# A minibinder for a TPM domain: interface review

An arginine near the end of the target's last helix stood out at this site, offering both a long, partly nonpolar stem and a charged tip. The target was a TPM domain-containing protein from Pseudomonadota, and the binder was a 64-residue minibinder.

Target sequence: MIALRLLPFLLLAGCGTAGTGPAAEASPTLPKLTGRVVDNADLLPPDKEALLERALLKTEQATRSQFVVVTLPSLNGRKIEEVGLELGRTWKIGRFDIDDGVMLIVAPTERQVRIEVGYGLEGVLRDEEAKAIITDTIIPRIRSGNMPGAILAGSAAIIREINVPGATP

Starting binder: MFEVRKVNGKLKLRYKEDHSPYSPEAQEVFVDLFQAFLEEEGITSPEEAVELLEEFGFDAKFIQ

Backbone model:
């Protein structure tokens, strides 16, 4: 339980780099892919995190598309697009030859949100729909201070778009 | 479509399977997520819940 935090404390002392502010601790590494919900910024209550985890598993079973939600406390000066590409390369979301992965990335400090969509899903979750979800569903709730609601609503909207149905209503 | 009830002061969602384009598993996902979302929004009005579900593209109906 304790092991993960010792890296930042290396400045510790031993490092002898005085004069650096707290933000100069080693830049946060990208989180590991520990599940379908990587709530690294601790934005979700545990019961809602578990519920979302189950929902994403069921979505993968129903659609074959892998959907991961990740929260990052801060981008630390990086562009969210660059972080999203790095996560996508590292985590390899979706099936390799189909590229049917999707990732919702939330950075609460910068109030930035990105939906990374694999090429195999671009026909069902197009750029304009992804942008609309961010602008109309997610961002307003972040601005009102409802991070759990933003993530739950945004995830539901993405899931609706990527479910491969027989027809729209 | 979603059916919205108020039971003992709490909203309860059910997805009616008739003519649904979604699998039973997807229907369960939507019920669970929107139930949790309504809780996080603090929505207790069935009329508000119906409006919200319709904004997300679902048919919804309040059941007295």
């Amino acid at each position: 339980m304790i092991a993960l935090r010792l890296l930042p404390f290396l400045l510790l002392a031993g490092c002898g780099t005085a004069g650096t502010g707290p933000a100069a601790e080693a830049s946060p590494t990208l989180p590991k892919l520990t599940g379908r919900v990587v709530d690294n910024a601790d934005l979700l209550p545990p019961d809602k995190e578990a519920l979302l985890e189950r929902a994403l598993l069921k979505t993968e079973q129903a659609t074959r598309s892998q959907f991961v939600v990740v929260t990052l406390p801060s981008l630390n000066g990086r562009k969210i697009e660059e972080v999203g590409l790095e996560l996508g390369r590292t985590w390899k979301i979706g099936r390799f030859d189909i590229d049917d992965g999707v990732m919702l990335i939330v950075a609460p400090t910068e109030r930035q949100v990105r939906i990374e969509v694999g090429y195999g899903l671009e026909g069902v979750l197009r750029d304009e729909e992804a942008k609309a979800i961010i602008t109309d569903t997610i961002i307003p709730r972040i601005r009102s201070g409802n991070m759990p609601g933003a993530i739950l609503a945004g995830s539901a909207a993405i899931i609706r778009e990527i479910n491969v149905p027989g027809a729209t209503p | 479509m979603f059916e919205v009830r108020k039971v003992n002061g709490k909203l309860k969602l059910r997805y009616k399977e008739d003519h649904s384009p979604y699998s039973p598993e997807a229907q369960e996902v939507f019920v669970d997520l929107f139930q949790a979302f309504l809780e996080e929004e603090g929505i207790t009005s069935p009329e508000e819940a119906v409006e919200l579900l319709e904004e997300f593209g679902f048919d919804a109906k309040f059941i007295q």

That arginine, R160, met binder residues from helix 1, helix 2 and the loop that followed. Helix 1 also lay across the target's L51, A55, A156 and I159, with acidic side chains reaching the target's K48, K58 and R141.

However plausible they look, all structures and binding effects here were computed rather than measured. Each variant was compared with the current lead, initially the starting binder, and every edit refers to a binder position.

## 1. F56->N

Put simply, F56->N was predicted to make the binder stick less tightly. From helix 2, the phenylalanine had covered the target's T137, A153 and A157, while its backbone hydrogen-bonded to R160. Asparagine only grazed T137 and R160, and a salt bridge from binder D32 to target K58 also disappeared. A short polar side chain probably left this largely nonpolar patch poorly covered.

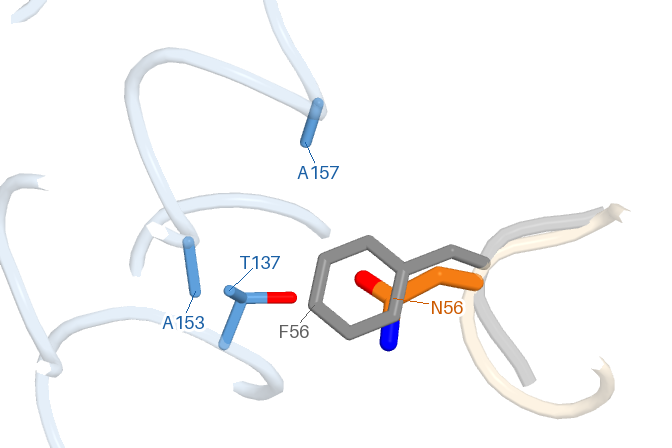
F56->N beside target T137, A153 and A157, with the old side chain gray, the new one orange and target residues blue. Only one of the repeated predictions is pictured each time, with dashes for its possible hydrogen bonds; a bond that most other predictions lack is treated as absent in the text.

## 2. L33->F

It would seem that L33->F left predicted affinity far lower. The helix 1 leucine had rested against the target's A55 and A156. The variant could not be placed reliably, so its contacts were unknown, but the ring may have been too bulky for so close an approach between helices.

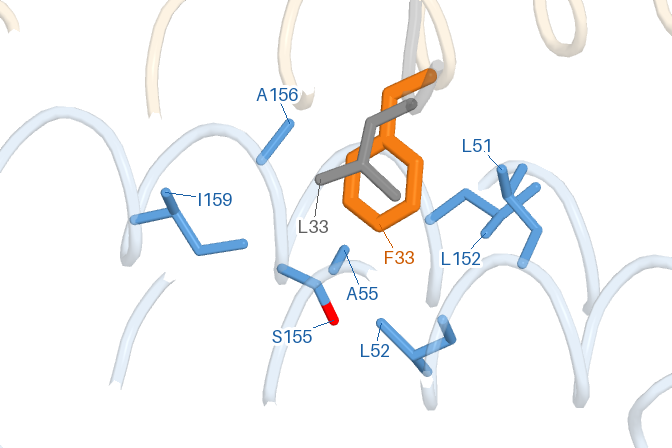
L33->F among target residues including L52, A55, L152 and A156.

## 3. E41->A

E41->A, in helix 1, disfavored binding in the prediction. Glutamate had formed a salt bridge with target R141 and a hydrogen bond with target N146. Alanine kept neither, and neighboring binder E40 lost its backbone hydrogen bond to N146, suggesting that this polar network helped secure the end of the helix.

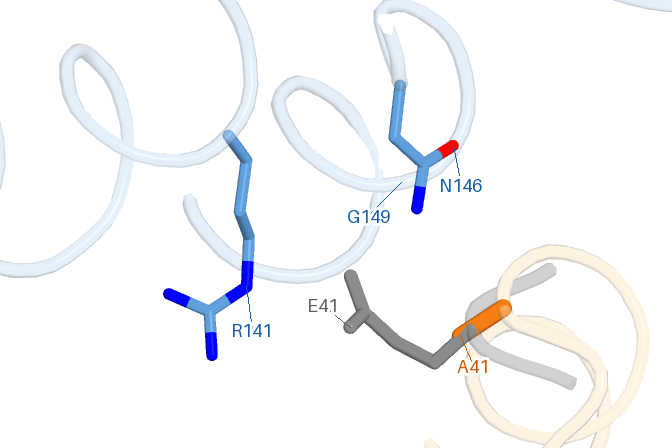
E41->A with target R141, N146 and G149.

## 4. F58->Y

F58->Y made the modelled binder hold the target less tightly. Both rings lay against target R160 from the loop after helix 2, so the contacts did not explain the cost of the added hydroxyl.

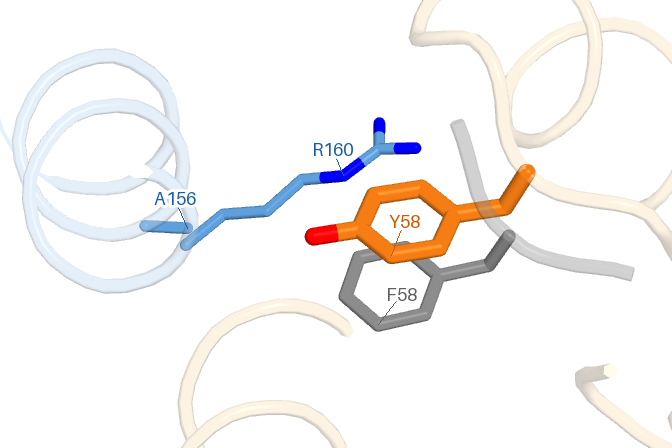
F58->Y near target A156 and R160.

## 5. F30->Q

F30->Q appeared to leave computed affinity lower. The helix 1 ring had leaned on the target's I159 and R160, whereas glutamine hydrogen-bonded to the backbone of target A156. That bond, even with a new contact between binder A36 and target L152, apparently could not replace the ring's broad nonpolar surface.

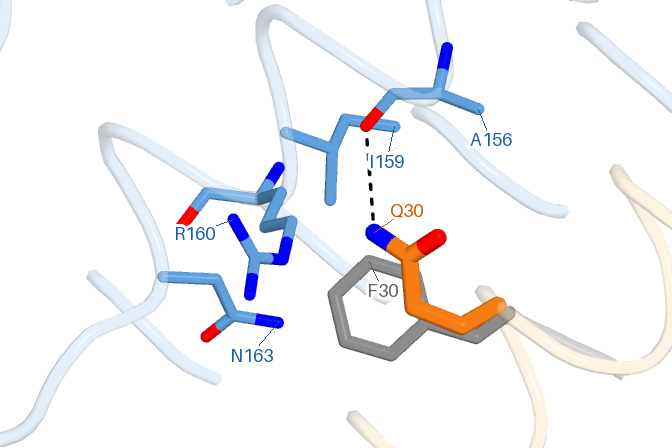
F30->Q with target A156, I159, R160 and N163.

## 6. S23->N

S23->N, in the loop before helix 1, was predicted to work against binding. Serine and asparagine each only brushed target A62, leaving no clear explanation in the contacts.

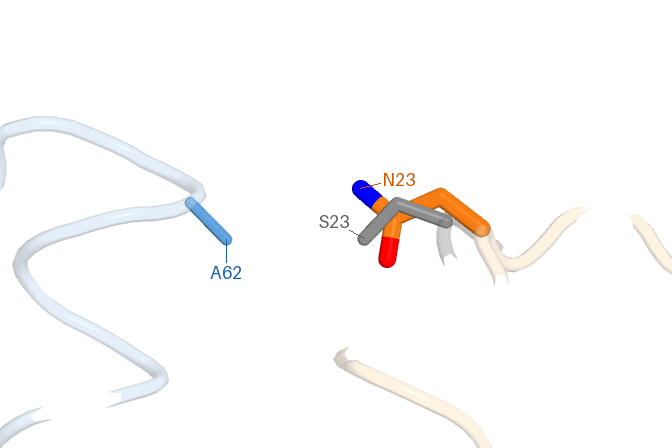
S23->N beside target A62.

## 7. F56->E

In short, F56->E loosened the binder's predicted grip. Glutamate kept the backbone hydrogen bond to target R160 and added a hydrogen bond to target T137, but gave up the ring's packing against T137, A153 and A157. Binder L33 gained contact with target L52. As with asparagine, a polar group seemed a poor substitute for nonpolar cover, and the starting binder remained the current lead.

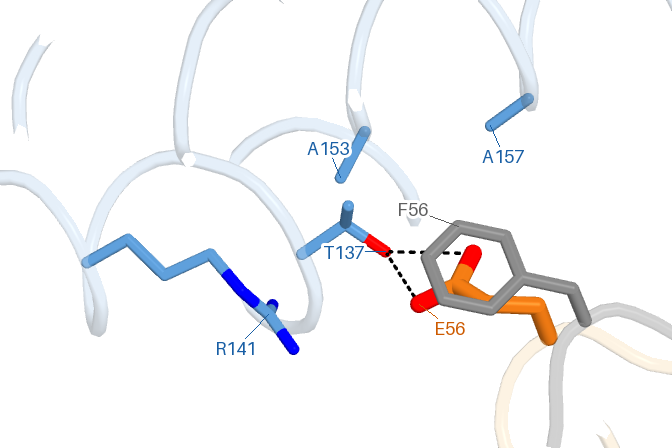
F56->E with target T137, R141, A153 and A157.

## 8. A26->I

It would seem that A26->I left predicted affinity higher. Alanine, early in helix 1, had scarcely reached target N163. Isoleucine settled against the target's T59, A62 and N163, and binder A36 picked up target L152. The larger, branched side chain probably filled space that alanine had left empty. This variant became the current lead.

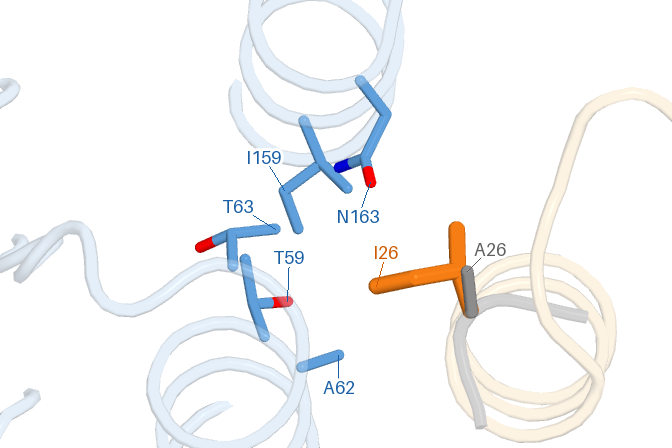
A26->I among target T59, A62, T63, I159 and N163.

## 9. D32->M

D32->M, in helix 1, had an essentially neutral influence on computed binding. In the current lead, aspartate touched target L51. Methionine extended over the target's R54, A55 and K58 as well, and binder E39 came to rest against target K48. The extra contact brought no evident benefit, and the edit was not kept.

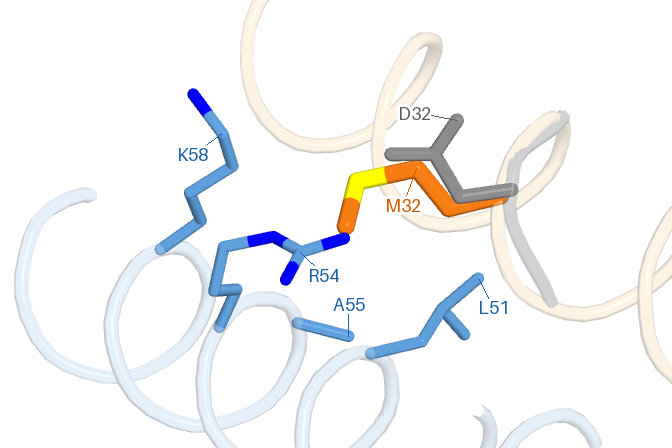
D32->M with target L51, R54, A55 and K58.

## 10. Y22->K

Put simply, Y22->K was expected to make the binder stick less tightly. The loop tyrosine had hydrogen-bonded to target R160 and lain against target N163 in the current lead. Lysine only skimmed N163. The lost contacts were a likely cause, and a positive charge near R160 may have added to the cost.

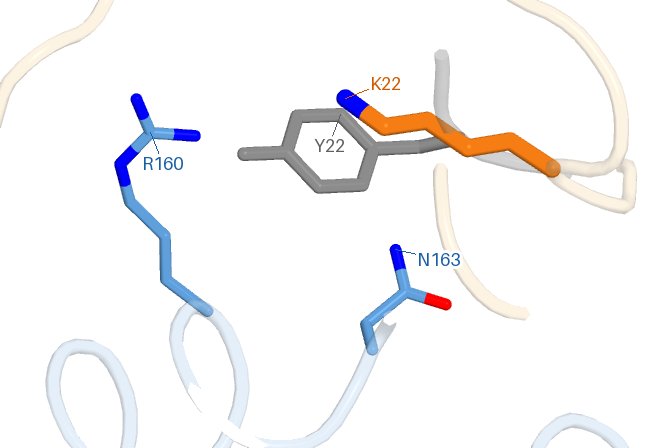
Y22->K beside target R160 and N163.

## 11. A36->R

A36->R left modelled affinity far lower. The helix 1 alanine had nestled against the target's K48, L51 and L152. Arginine kept those contacts and formed a salt bridge with target D47, but brought its positive charge close to K48. Binder E39 lost its salt bridge to K48, and binder D32 lost contact with L51. Repulsion and crowding plausibly outweighed the new ion pair.

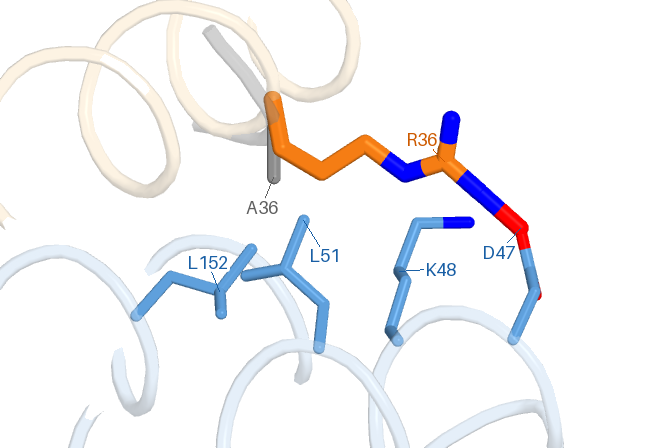
A36->R among target D47, K48, L51 and L152.

## 12. L33->A

L33->A, in the middle of the binding helix, strongly disfavored predicted binding. Leucine's packing against the target's A55 and A156 gave way to glancing contact with L51 and A156, and binder A36 lost target L152. Alanine probably left a cavity. Together with the phenylalanine result, this suggested a narrow tolerance for size and shape.

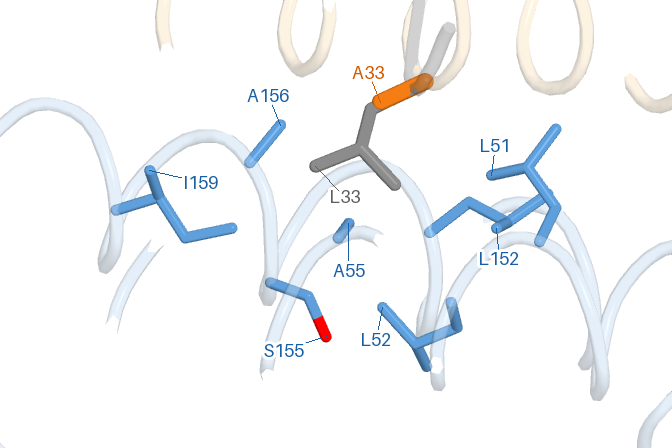
L33->A among target residues including L51, A55, L152 and A156.

## 13. P21->N

With P21->N, the binder was predicted to stick about as tightly as before. Both residues lay against target P165, so this contact between loops seemed not to require a proline ring on the binder. The current lead kept P21.

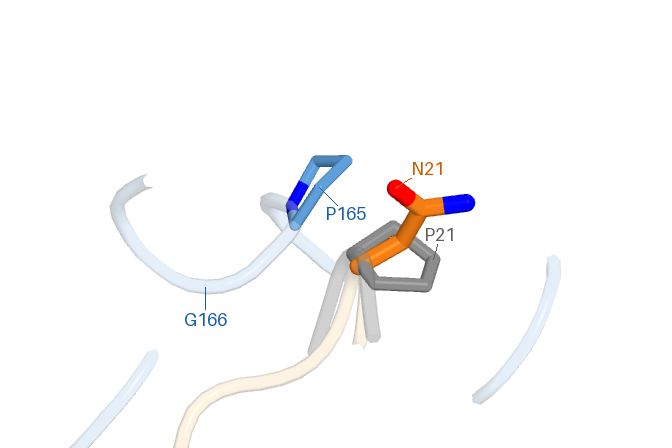
P21->N near target P165 and G166.

## 14. F58->Q

F58->Q appeared to leave expected affinity lower. Glutamine hardly reached target R160, where the ring had rested, and the hydrogen bonds to R160 from binder Y22 and the binder's G57 backbone disappeared. Binder F56 gained contact with target R141. Phenylalanine may have helped organize the groups around R160, although the tyrosine result indicated that a ring alone was not enough.

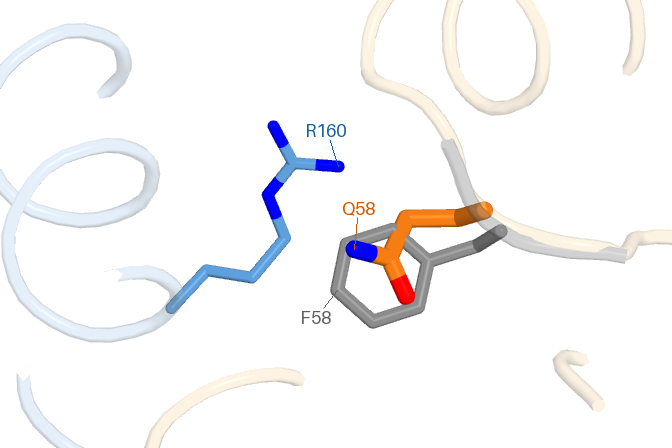
F58->Q beside target R160.

## 15. F37->L and F56->M

F37->L in helix 1 and F56->M in helix 2 together favored binding in the prediction. Leucine retained contact with the target's G149 and A153 but no longer touched R141. Methionine kept the target's T137 and A153 and reached A157, which F56 did not cover in the current lead.

Elsewhere, binder E55 gained a salt bridge with target R141, and binder E39 lay against target K48 while approaching the like charge of target D47. Hydrogen bonds from binder Y22 to target R160 and from binder E41 to target N146 were lost. Slimmer nonpolar side chains may have fitted this surface better, but neither edit was tested alone, so neither could take the credit. Both were carried into the current lead.

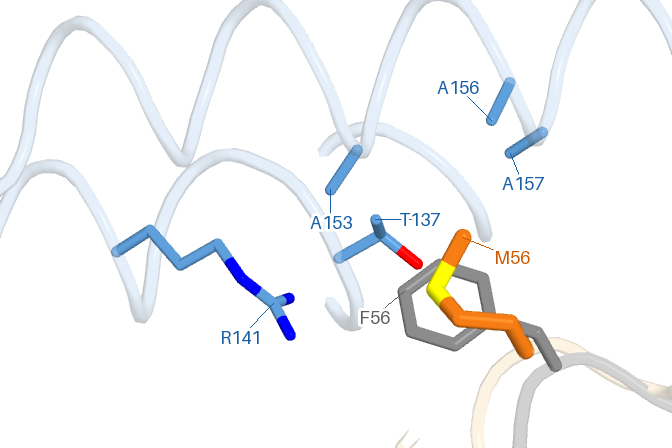
F56->M with target T137, R141, A153, A156 and A157.

## 16. E55->S

Put simply, E55->S left the modelled binder sticking much as before. Serine gave up the salt bridge from helix 2 to target R141 and made no lasting contact of its own. That bridge therefore seemed dispensable, and an unlikely explanation for the preceding gain. The edit was not kept.

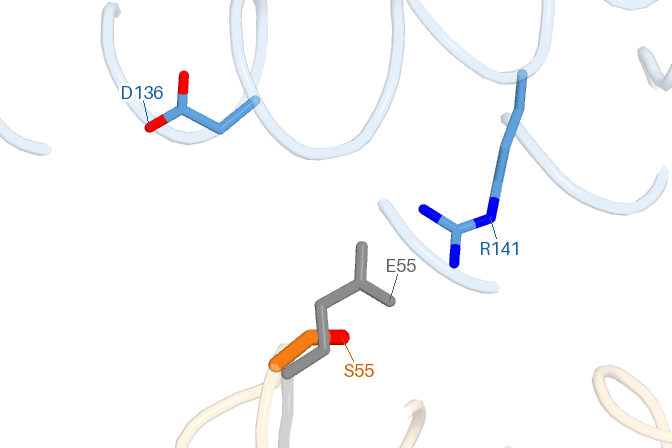
E55->S near target D136 and R141.

## The resulting design

The best design overall was variant 15, which carried A26->I, F37->L and F56->M. Its predicted binding was far better than that of the starting binder, and its interface was modelled with confidence.

Final binder: MFEVRKVNGKLKLRYKEDHSPYSPEIQEVFVDLFQALLEEEGITSPEEAVELLEEMGFDAKFIQ

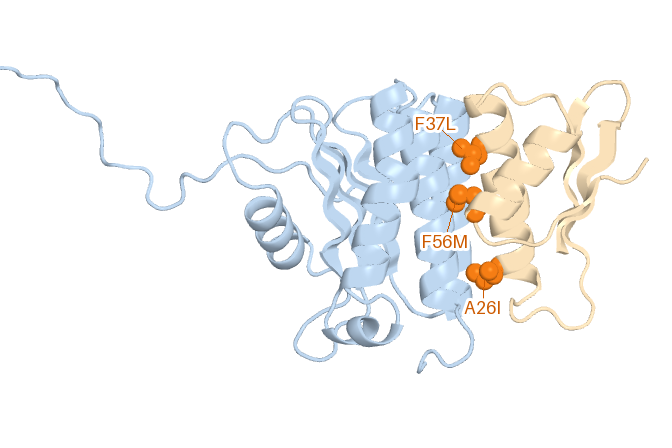
The whole final complex, with the target pale blue, the binder pale orange and the side chains from A26->I, F37->L and F56->M as orange spheres.

## What this target wants from a binder

The predictions favored a closely fitted nonpolar face on helix 1. Binder position 33 was especially demanding, with leucine against target A55 and A156 far ahead of both alanine and phenylalanine. Position 26 preferred isoleucine to alanine beside target T59 and A62, while position 36 did much better with a small alanine than with arginine. Leucine at 37 and methionine at 56 were favored as a pair over the surface around target A153.

Around target R160, the predictions favored keeping the binder's aromatic Y22, F30 and F58, as well as nearby S23 for reasons that remained unclear. Toward the other end of helix 1, they favored an acidic residue at binder position 41 facing target R141. Binder E28, E39 and E40 paired with target lysines but were never edited, so their importance remained untested. Positions 21, 32 and 55 each tolerated the one substitution tried.

The predictions argued against polar replacements at binder positions 30, 56 and 58, large size changes at 33, and positive charges near target K48 or R160. They gave no support to trading a well-fitted nonpolar side chain for a new hydrogen bond or salt bridge.